The site on this Nocardia phosphopantetheine-binding protein posed a mixed chemical problem: acidic side chains lay among polar groups and small nonpolar patches, and a binder covering them had to make up for the water it displaced. The binder was a nanobody (VHH), altered in rounds of swaps, each made on and compared with the best design so far, called the parent sequence. All structures and binding outcomes were computed predictions, with no measured affinities behind them.

Target sequence: MTSSIEEQIGRIIAGLAPKADISIEPNSRLVEDLGFNSLILLELAIALEAEFSLPDLDPSAAAQIVTVADVIELTVGRLPAAESEPV

Starting nanobody: EVQLVESGGGLVQAGGSLRLSCAASGFTVSTNSMYWYRQAPGKEREWVAAILKNGQTLYADSVKGRFTISRDNSKNTVYLQMNSLKPEDTAVYYCNVNIPVEIGRSDSYWGQGTQVTVSS

Predicted complex (target, then binder):
């Protein structure tokens, strides 16, 4: 069964979180609850771009990311449309 | 003033259904992610469902396919439709929102909770 985008994002975040014991929920805050710093936030952005084939993320939109839910919303809003043939 | 008021809990037989409501005031539900949590006696509070600002819904694995979160922006209210209820769903159910107060910080608000009891 294919993992949902939310589950895939959760696994990426869990793999980057400094504390492996922390339960990750949509309400979890990356910095305050999961211990992210600026380096890990950059690593997260790179991992999301690679995993979901995202275009370069807008720095101002990325700066407003606080929670796992925010990451999910940003990623879903940037997903490519259904694959279509180029001309 | 931010307030959340849950209602709709009660006693129901296993396999039954309930619909919980969370009436919100002091903020707009459509511009905030909203959450349902539950806490069974002697257990830690656990996340159940979320509805995000963009309308996307998320569920804990234990409730997927049985519970549906929704909102009615005109009534500033969030709902949790609970179907195929099991005794392990017995808990106090809480509505939650985190309201931003500054960059990177938010205040957490919770309702008083509504009791759901599922008998076998």
């Amino acid at each position: 069964m294919t993992s949902s985008i939310e589950e895939q994002i959760g696994r990426i975040i869990a793999g980057l979180a400094p504390k492996a014991d922390i339960s990750i929920e949509p309400n979890s805050r990356l910095v305050e609850d999961l211990g992210f710093n600026s380096l890990i936030l950059l690593e997260l952005a790179i991992a999301l771009e690679a995993e979901f084939s995202l275009p370069d993320l807008d720095p101002s939109a990325a700066a407003q990311i606080v929670t796992v839910a925010d990451v999910i919303e940003l990623t879903v809003g940037r997903l490519p449309a259904a694959e279509s043939e180029p001309v | 003033e931010v307030q959340l008021v849950e209602s709709g809990g009660g006693l129901v037989q296993a396999g039954g259904s309930l619909r919980l409501s969370c009436a919100a005031s002091g903020f707009t539900v459509s511009t905030n992610s909203m959450y349902w949590y539950r806490q069974a006696p002697g257990k830690e509070r656990e996340w159940v469902a979320a509805i995000l600002k963009n309308g996307q819904t998320l569920y804990a694995d234990s409730v997927k396919g049985r519970f549906t979160i929704s909102r009615d922006n005109s009534k500033n209210t969030v709902y949790l439709q609970m179907n195929s209820l099991k005794p392990e769903d017995t808990a106090v159910y809480y509505c939650n929102v985190n309201i931003p107060v500054e960059i990177g910080r938010s205040d957490s608000y919770w309702g008083q909770g509504t009791q759901v009891t599922v008998s076998s």

Residues were numbered sequentially along each chain, not by an antibody scheme. In the starting model, binder Tyr35, Tyr37, Trp47, Asn96 and Asn98 gathered around the target's Glu25–Pro26–Asn27 loop. CDR2 met the target's helical residues Glu6, Asp70, Ile72 and Glu73.

In round 1, S33N in CDR1 was expected to hurt binding. Binder Ser33 had only grazed target Ala69, and the variant could not be placed reliably, so the contacts left the loss unexplained.

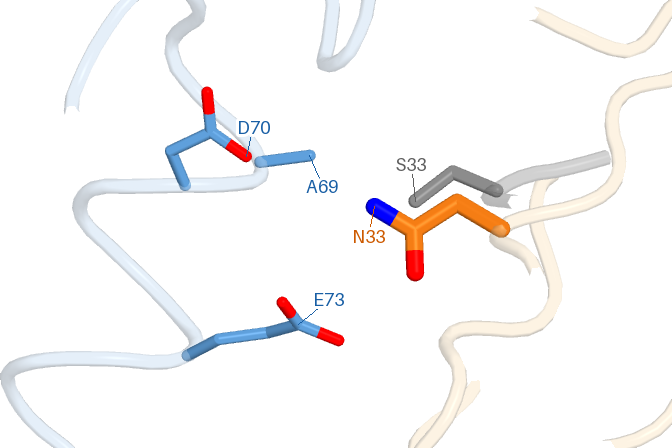
The S33N swap is shown near target Ala69, Asp70 and Glu73, with the old side chain gray, the new one orange and target residues blue. These views use one predicted model apiece and draw its polar contacts as dashes; a bond that most other predictions lack is treated as absent in the text.

Round 2, L52R in CDR2, was predicted to destabilize the complex severely. Binder Leu52 had rested against target Ile72 and Glu73, and no dependable arrangement emerged with arginine. Despite the nearby acids, this spot probably suited a compact nonpolar side chain.

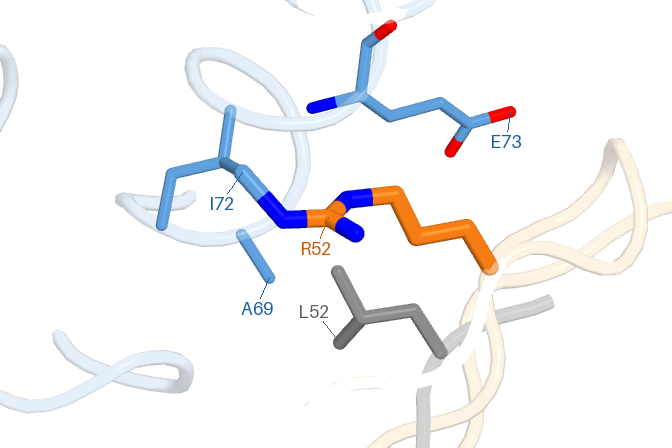
The L52R swap is shown with target Ala69, Ile72 and Glu73.

S106P, in CDR3, was expected to make little difference in round 3. Proline lay against target Arg29, which serine had merely brushed, but the closer contact brought no evident benefit. The starting design remained the parent sequence.

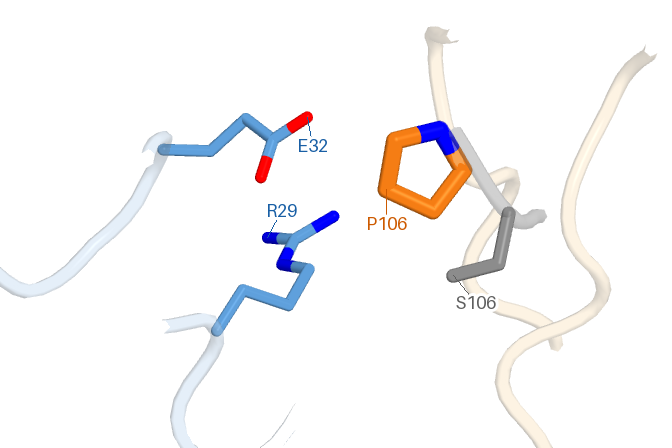
The S106P swap appears beside target Arg29 and Glu32.

Round 4 tried N98G+G104A in CDR3, which was expected to hurt. Binder Asn98 had hydrogen-bonded to target Asn27, while Gly104 had lain at the fringe of target Glu32 and Val66. Removing the amide may have mattered, but the variant's placement was uncertain and the swaps were not separated.

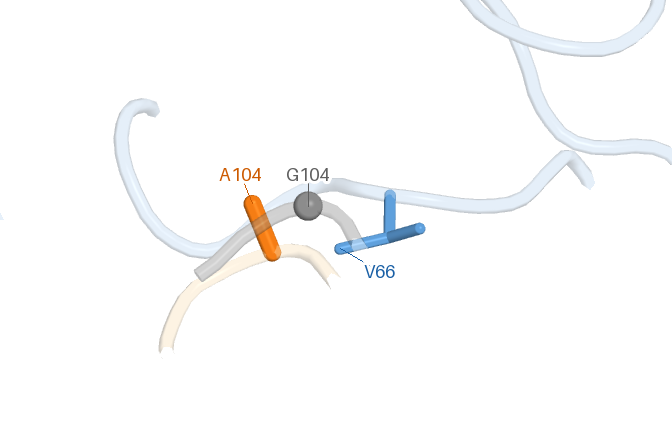
G104A is shown near target Val66, with the variant laid onto the earlier design's pose.

In round 5, S106G+S108N was predicted to stabilize the complex, and this CDR3 variant became the parent sequence. Neither serine had engaged the target firmly. Now the Gly106 backbone hydrogen-bonded to target Arg29 and Glu32, and Asn108 to target Asn27. In exchange, binder Tyr37 and Asn98 lost their bonds to Asn27, and Leu52 its contact with target Ile72. Glycine's flexibility and asparagine's longer reach may both have contributed.

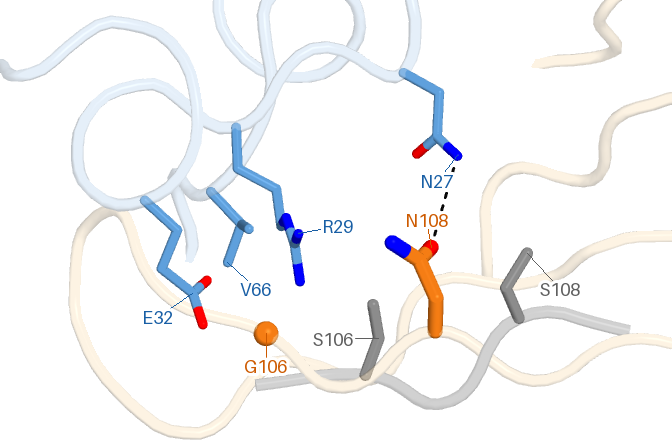
S106G+S108N is shown with target Asn27, Arg29, Glu32 and Val66.

Strong destabilization was predicted for S33R+Y35T in round 6. Within CDR1, Ser33 had scarcely reached target Ala69, whereas the Tyr35 ring had covered target Pro26 and Asn27. The variant had no trustworthy bound model, and either the lost ring or the bulky arginine could have been responsible.

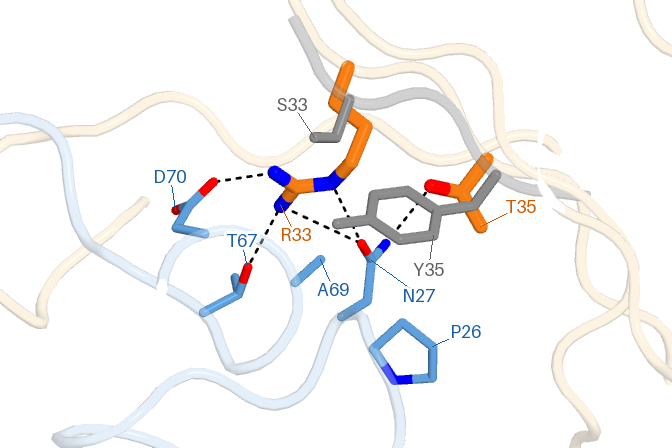
S33R+Y35T appears with target Pro26, Asn27, Thr67, Ala69 and Asp70.

L52Y+G106S, in round 7, was expected to hurt badly. It put a large ring where binder Leu52 had met target Ala69 and Glu73, and restored serine where the Gly106 backbone had bonded to target Arg29 and Glu32. Crowding in CDR2 was plausible, but no reliable structure was obtained to support it.

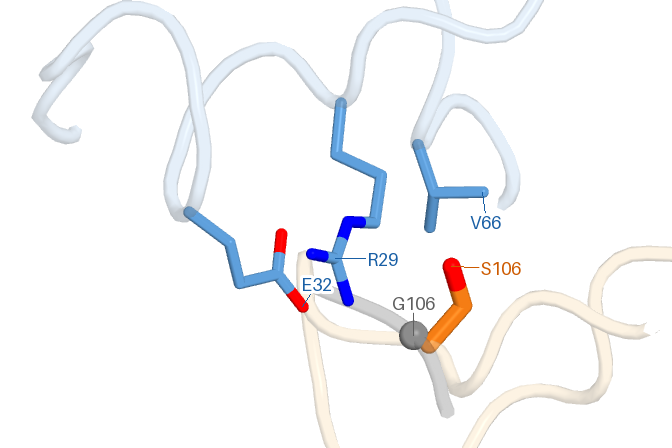
G106S is shown beside target Arg29, Glu32 and Val66.

In round 8, K53R left predicted stability about unchanged and was not kept. Like lysine, arginine at this CDR2 position formed salt bridges with target Asp70 and Glu73, and it also reached the backbone of target Gln64. Binder Ser33, Tyr35 and Tyr37 gained hydrogen bonds, while Asn108 lost its bond and Trp47 left target Glu25. Either positive side chain appeared able to serve the acidic pair.

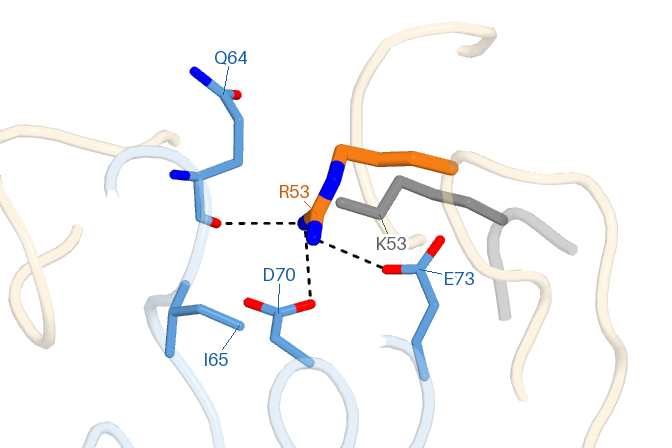
K53R is drawn with target Gln64, Ile65, Asp70 and Glu73.

Round 9, N54Q+I103T, was expected neither to help nor to hurt, and the parent sequence stayed. Binder Gln54 kept asparagine's packing and backbone hydrogen bond with target Glu73, a bond that needed no particular side chain. In CDR3, Thr103 settled against target Ala63, which isoleucine had only skimmed.

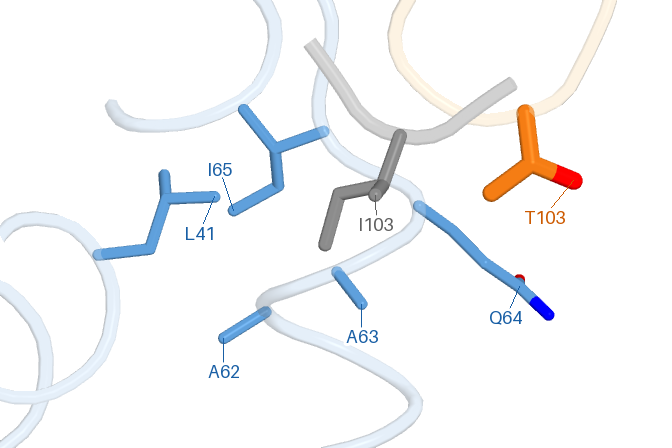
I103T is shown among target Leu41, Ala62, Ala63, Gln64 and Ile65.

Y35L+N98G was predicted to destabilize the complex greatly in round 10. It removed both the binder ring lying on target Pro26 and Asn27 and the side chain lying on target Thr67. No convincing bound arrangement remained. Lost packing was a likely cause, though neither swap was tested alone.

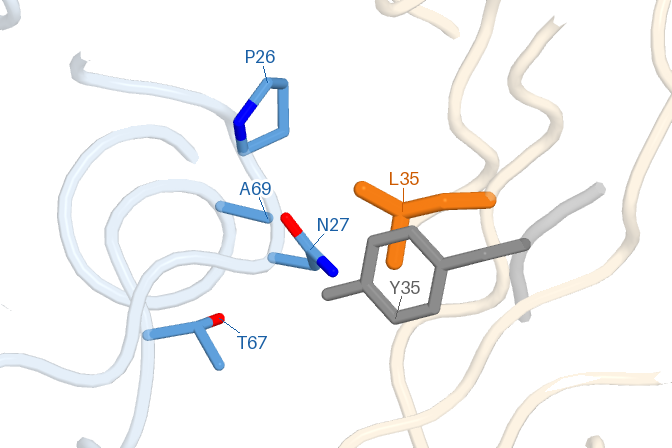
Y35L appears with target Pro26, Asn27, Thr67 and Ala69.

Round 11 introduced G104L+G106L, which was expected to hurt severely. Both binder glycines had made backbone hydrogen bonds, Gly104 with the main chain of target Val31 and Ile65, and Gly106 with target Arg29 and Glu32. The leucines may together have obstructed this close approach, although their own positions could not be established.

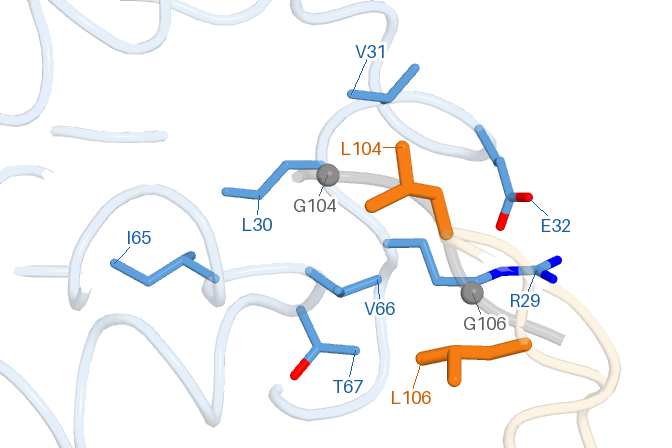
G104L+G106L is shown with target Arg29 to Glu32 and Ile65 to Thr67.

No appreciable change was predicted for A50I in round 12, and it was set aside. The larger CDR2 side chain pressed against target Pro26 and Ala69, where alanine had hardly met Pro26. Binder Ser33, Tyr35 and Tyr37 gained hydrogen bonds, but Tyr35 came off target Pro26 and Tyr37 off target Glu25, so gains and losses may have cancelled.

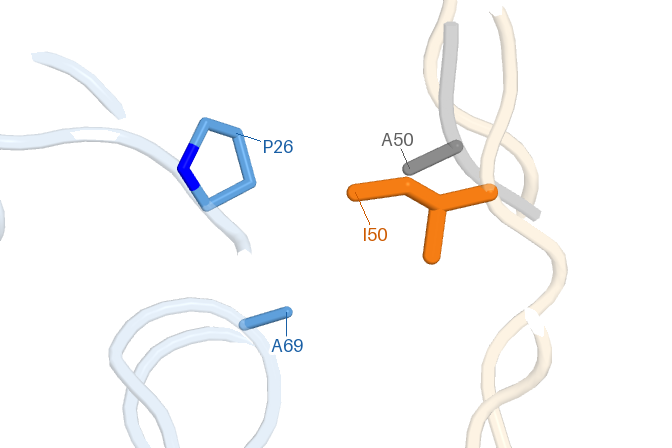
A50I is drawn beside target Pro26 and Ala69.

In round 13, Q56R+P100R was expected to help and was carried into the parent sequence. In CDR2, the hydrogen bond from Gln56 to target Glu6 became a salt bridge, and Arg56 also lay against target Val76. In CDR3, Arg100 kept proline's contact with target Val66 and added target Gln64. Arginine's charged tip and long stem plausibly suited this mixed surface, but the credit could not be divided.

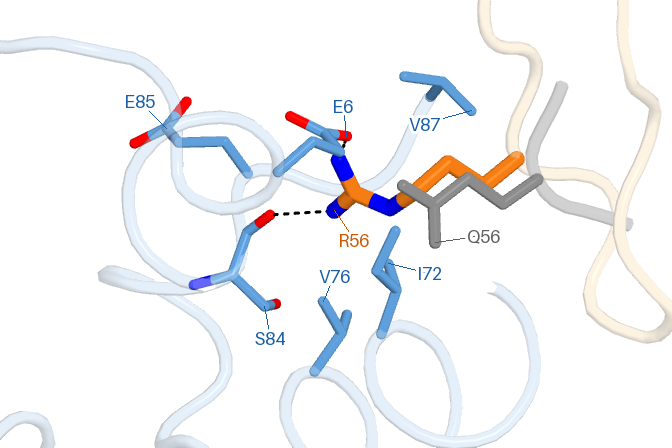
Q56R is shown with target residues including Glu6, Ile72 and Val76.

R105K, in round 14, was predicted to be roughly neutral and was not adopted. Both side chains at this CDR3 position leaned on target Glu32 without a salt bridge. Binder Arg56 lost its contact with target Val76 at little apparent cost.

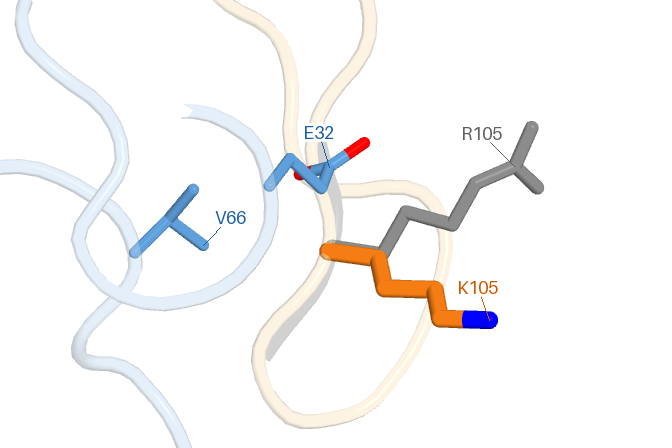
R105K appears near target Glu32 and Val66.

Round 15, K53R+N108W, was predicted to destabilize the complex sharply. The contacts did not explain this: Arg53 retained lysine's interactions with target Asp70 and Glu73, while Trp108 still hydrogen-bonded to target Asn27, reached its backbone and spread over target Arg29 and Asp33. Because K53R alone had been neutral in an earlier parent sequence, suspicion fell on the tryptophan, perhaps too bulky for this polar patch.

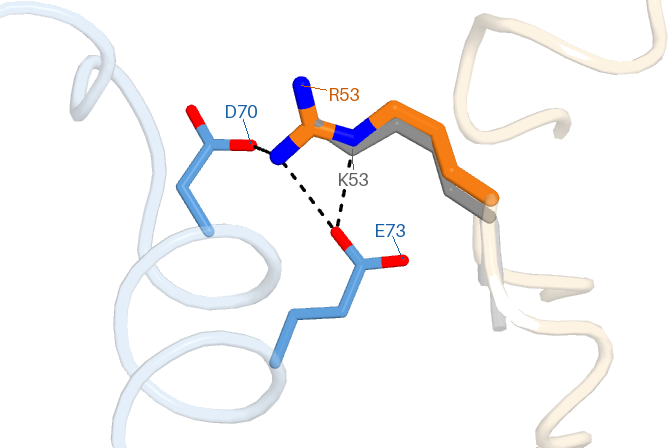
K53R is shown with target Asp70 and Glu73.

N54S+G106A was expected to hurt in round 16. Binder Ser54 kept the backbone bond to target Glu73 and traded packing for a further hydrogen bond. Ala106 held target Arg29 but lost glycine's bond to target Glu32. Elsewhere, binder Tyr37 replaced Asn108 in bonding to target Asn27, and Lys53 no longer lay against Glu73. The added methyl group may have shifted CDR3, though its effect was not isolated.

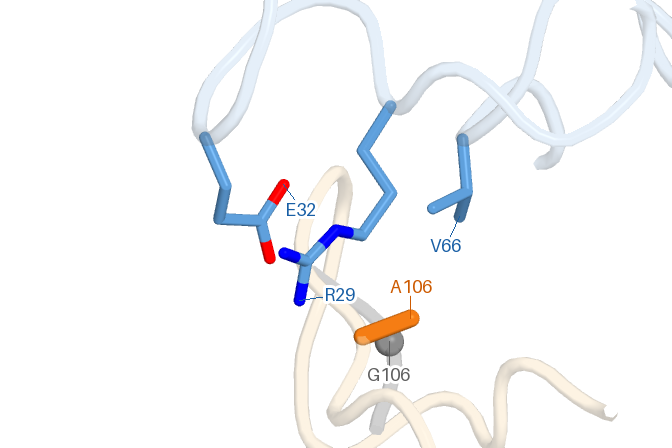
G106A is drawn with target Arg29, Glu32 and Val66.

For S33R+N108S in round 17, the prediction was a large destabilization. Binder Ser33 had lightly touched target Ala69 and Glu73, Asn108 had bonded to target Asn27, and the variant gave no credible placement. As in round 6, arginine may have crowded CDR1, but the lost amide was another candidate.

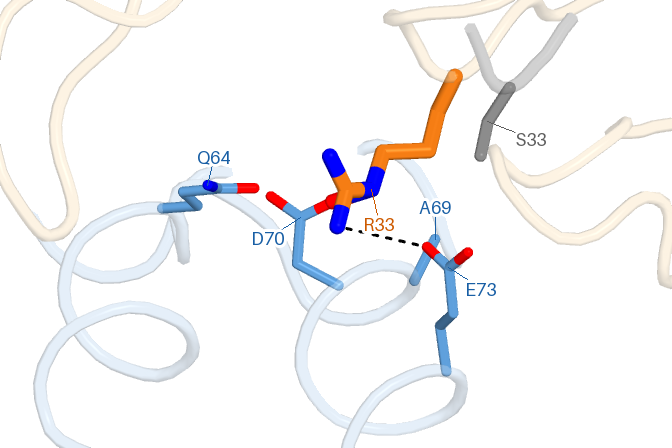
S33R appears with target Gln64, Ala69, Asp70 and Glu73.

In round 18, G104N was predicted to stabilize the complex and was kept. In this parent sequence, Gly104 had made only glancing contacts. Asn104 rested on target Leu41, hydrogen-bonded to the backbone of target Ala62 and Ile65, and paired its own backbone with that of target Ala63, against which binder Ile103 now also packed. The gain belonged to this single swap, probably because its amide satisfied exposed main-chain groups.

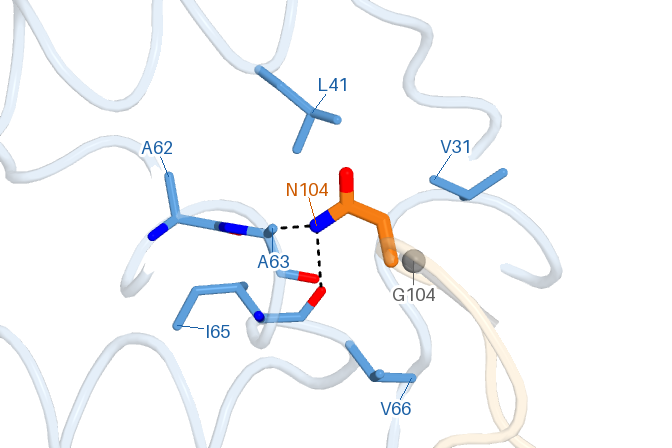
G104N is shown with target Val31, Leu41, Ala62, Ala63, Ile65 and Val66.

The best design overall carried Q56R+P100R+G104N+S106G+S108N. It was predicted to form a far more stable complex than the starting nanobody, with a confidently modelled interface.

Final nanobody: EVQLVESGGGLVQAGGSLRLSCAASGFTVSTNSMYWYRQAPGKEREWVAAILKNGRTLYADSVKGRFTISRDNSKNTVYLQMNSLKPEDTAVYYCNVNIRVEINRGDNYWGQGTQVTVSS

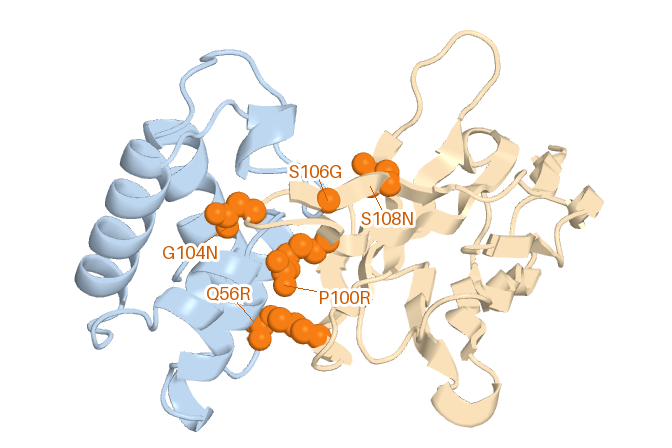
The whole final complex is shown with the target pale blue, the binder pale orange and side chains that differ from the start as orange spheres.

Taken together, the predictions favored aromatic and amide side chains around the target's Glu25–Asn27 loop, supplied by binder Tyr35, Tyr37, Trp47, Asn96 and Asn108. Against the helices, they favored leucine at binder position 52 and positive residues at 53 and 56, facing target Asp70, Glu73 and Glu6. In CDR3, the preferred combination was arginine at 100, a backbone-binding asparagine at 104 and glycine at 106, although only Asn104 was shown to help on its own.

The predictions disfavored arginine at binder position 52 and enlargement of Ser33. On the less certain evidence of paired swaps, they also argued against tyrosine at 52, removing the Tyr35 ring or the Asn98 side chain, replacing Gly106, and placing leucine at 104 or tryptophan at 108. Extra contact alone was not enough to improve predicted binding, and the additions that were favored matched the charge or hydrogen-bonding groups of the target surface opposite them.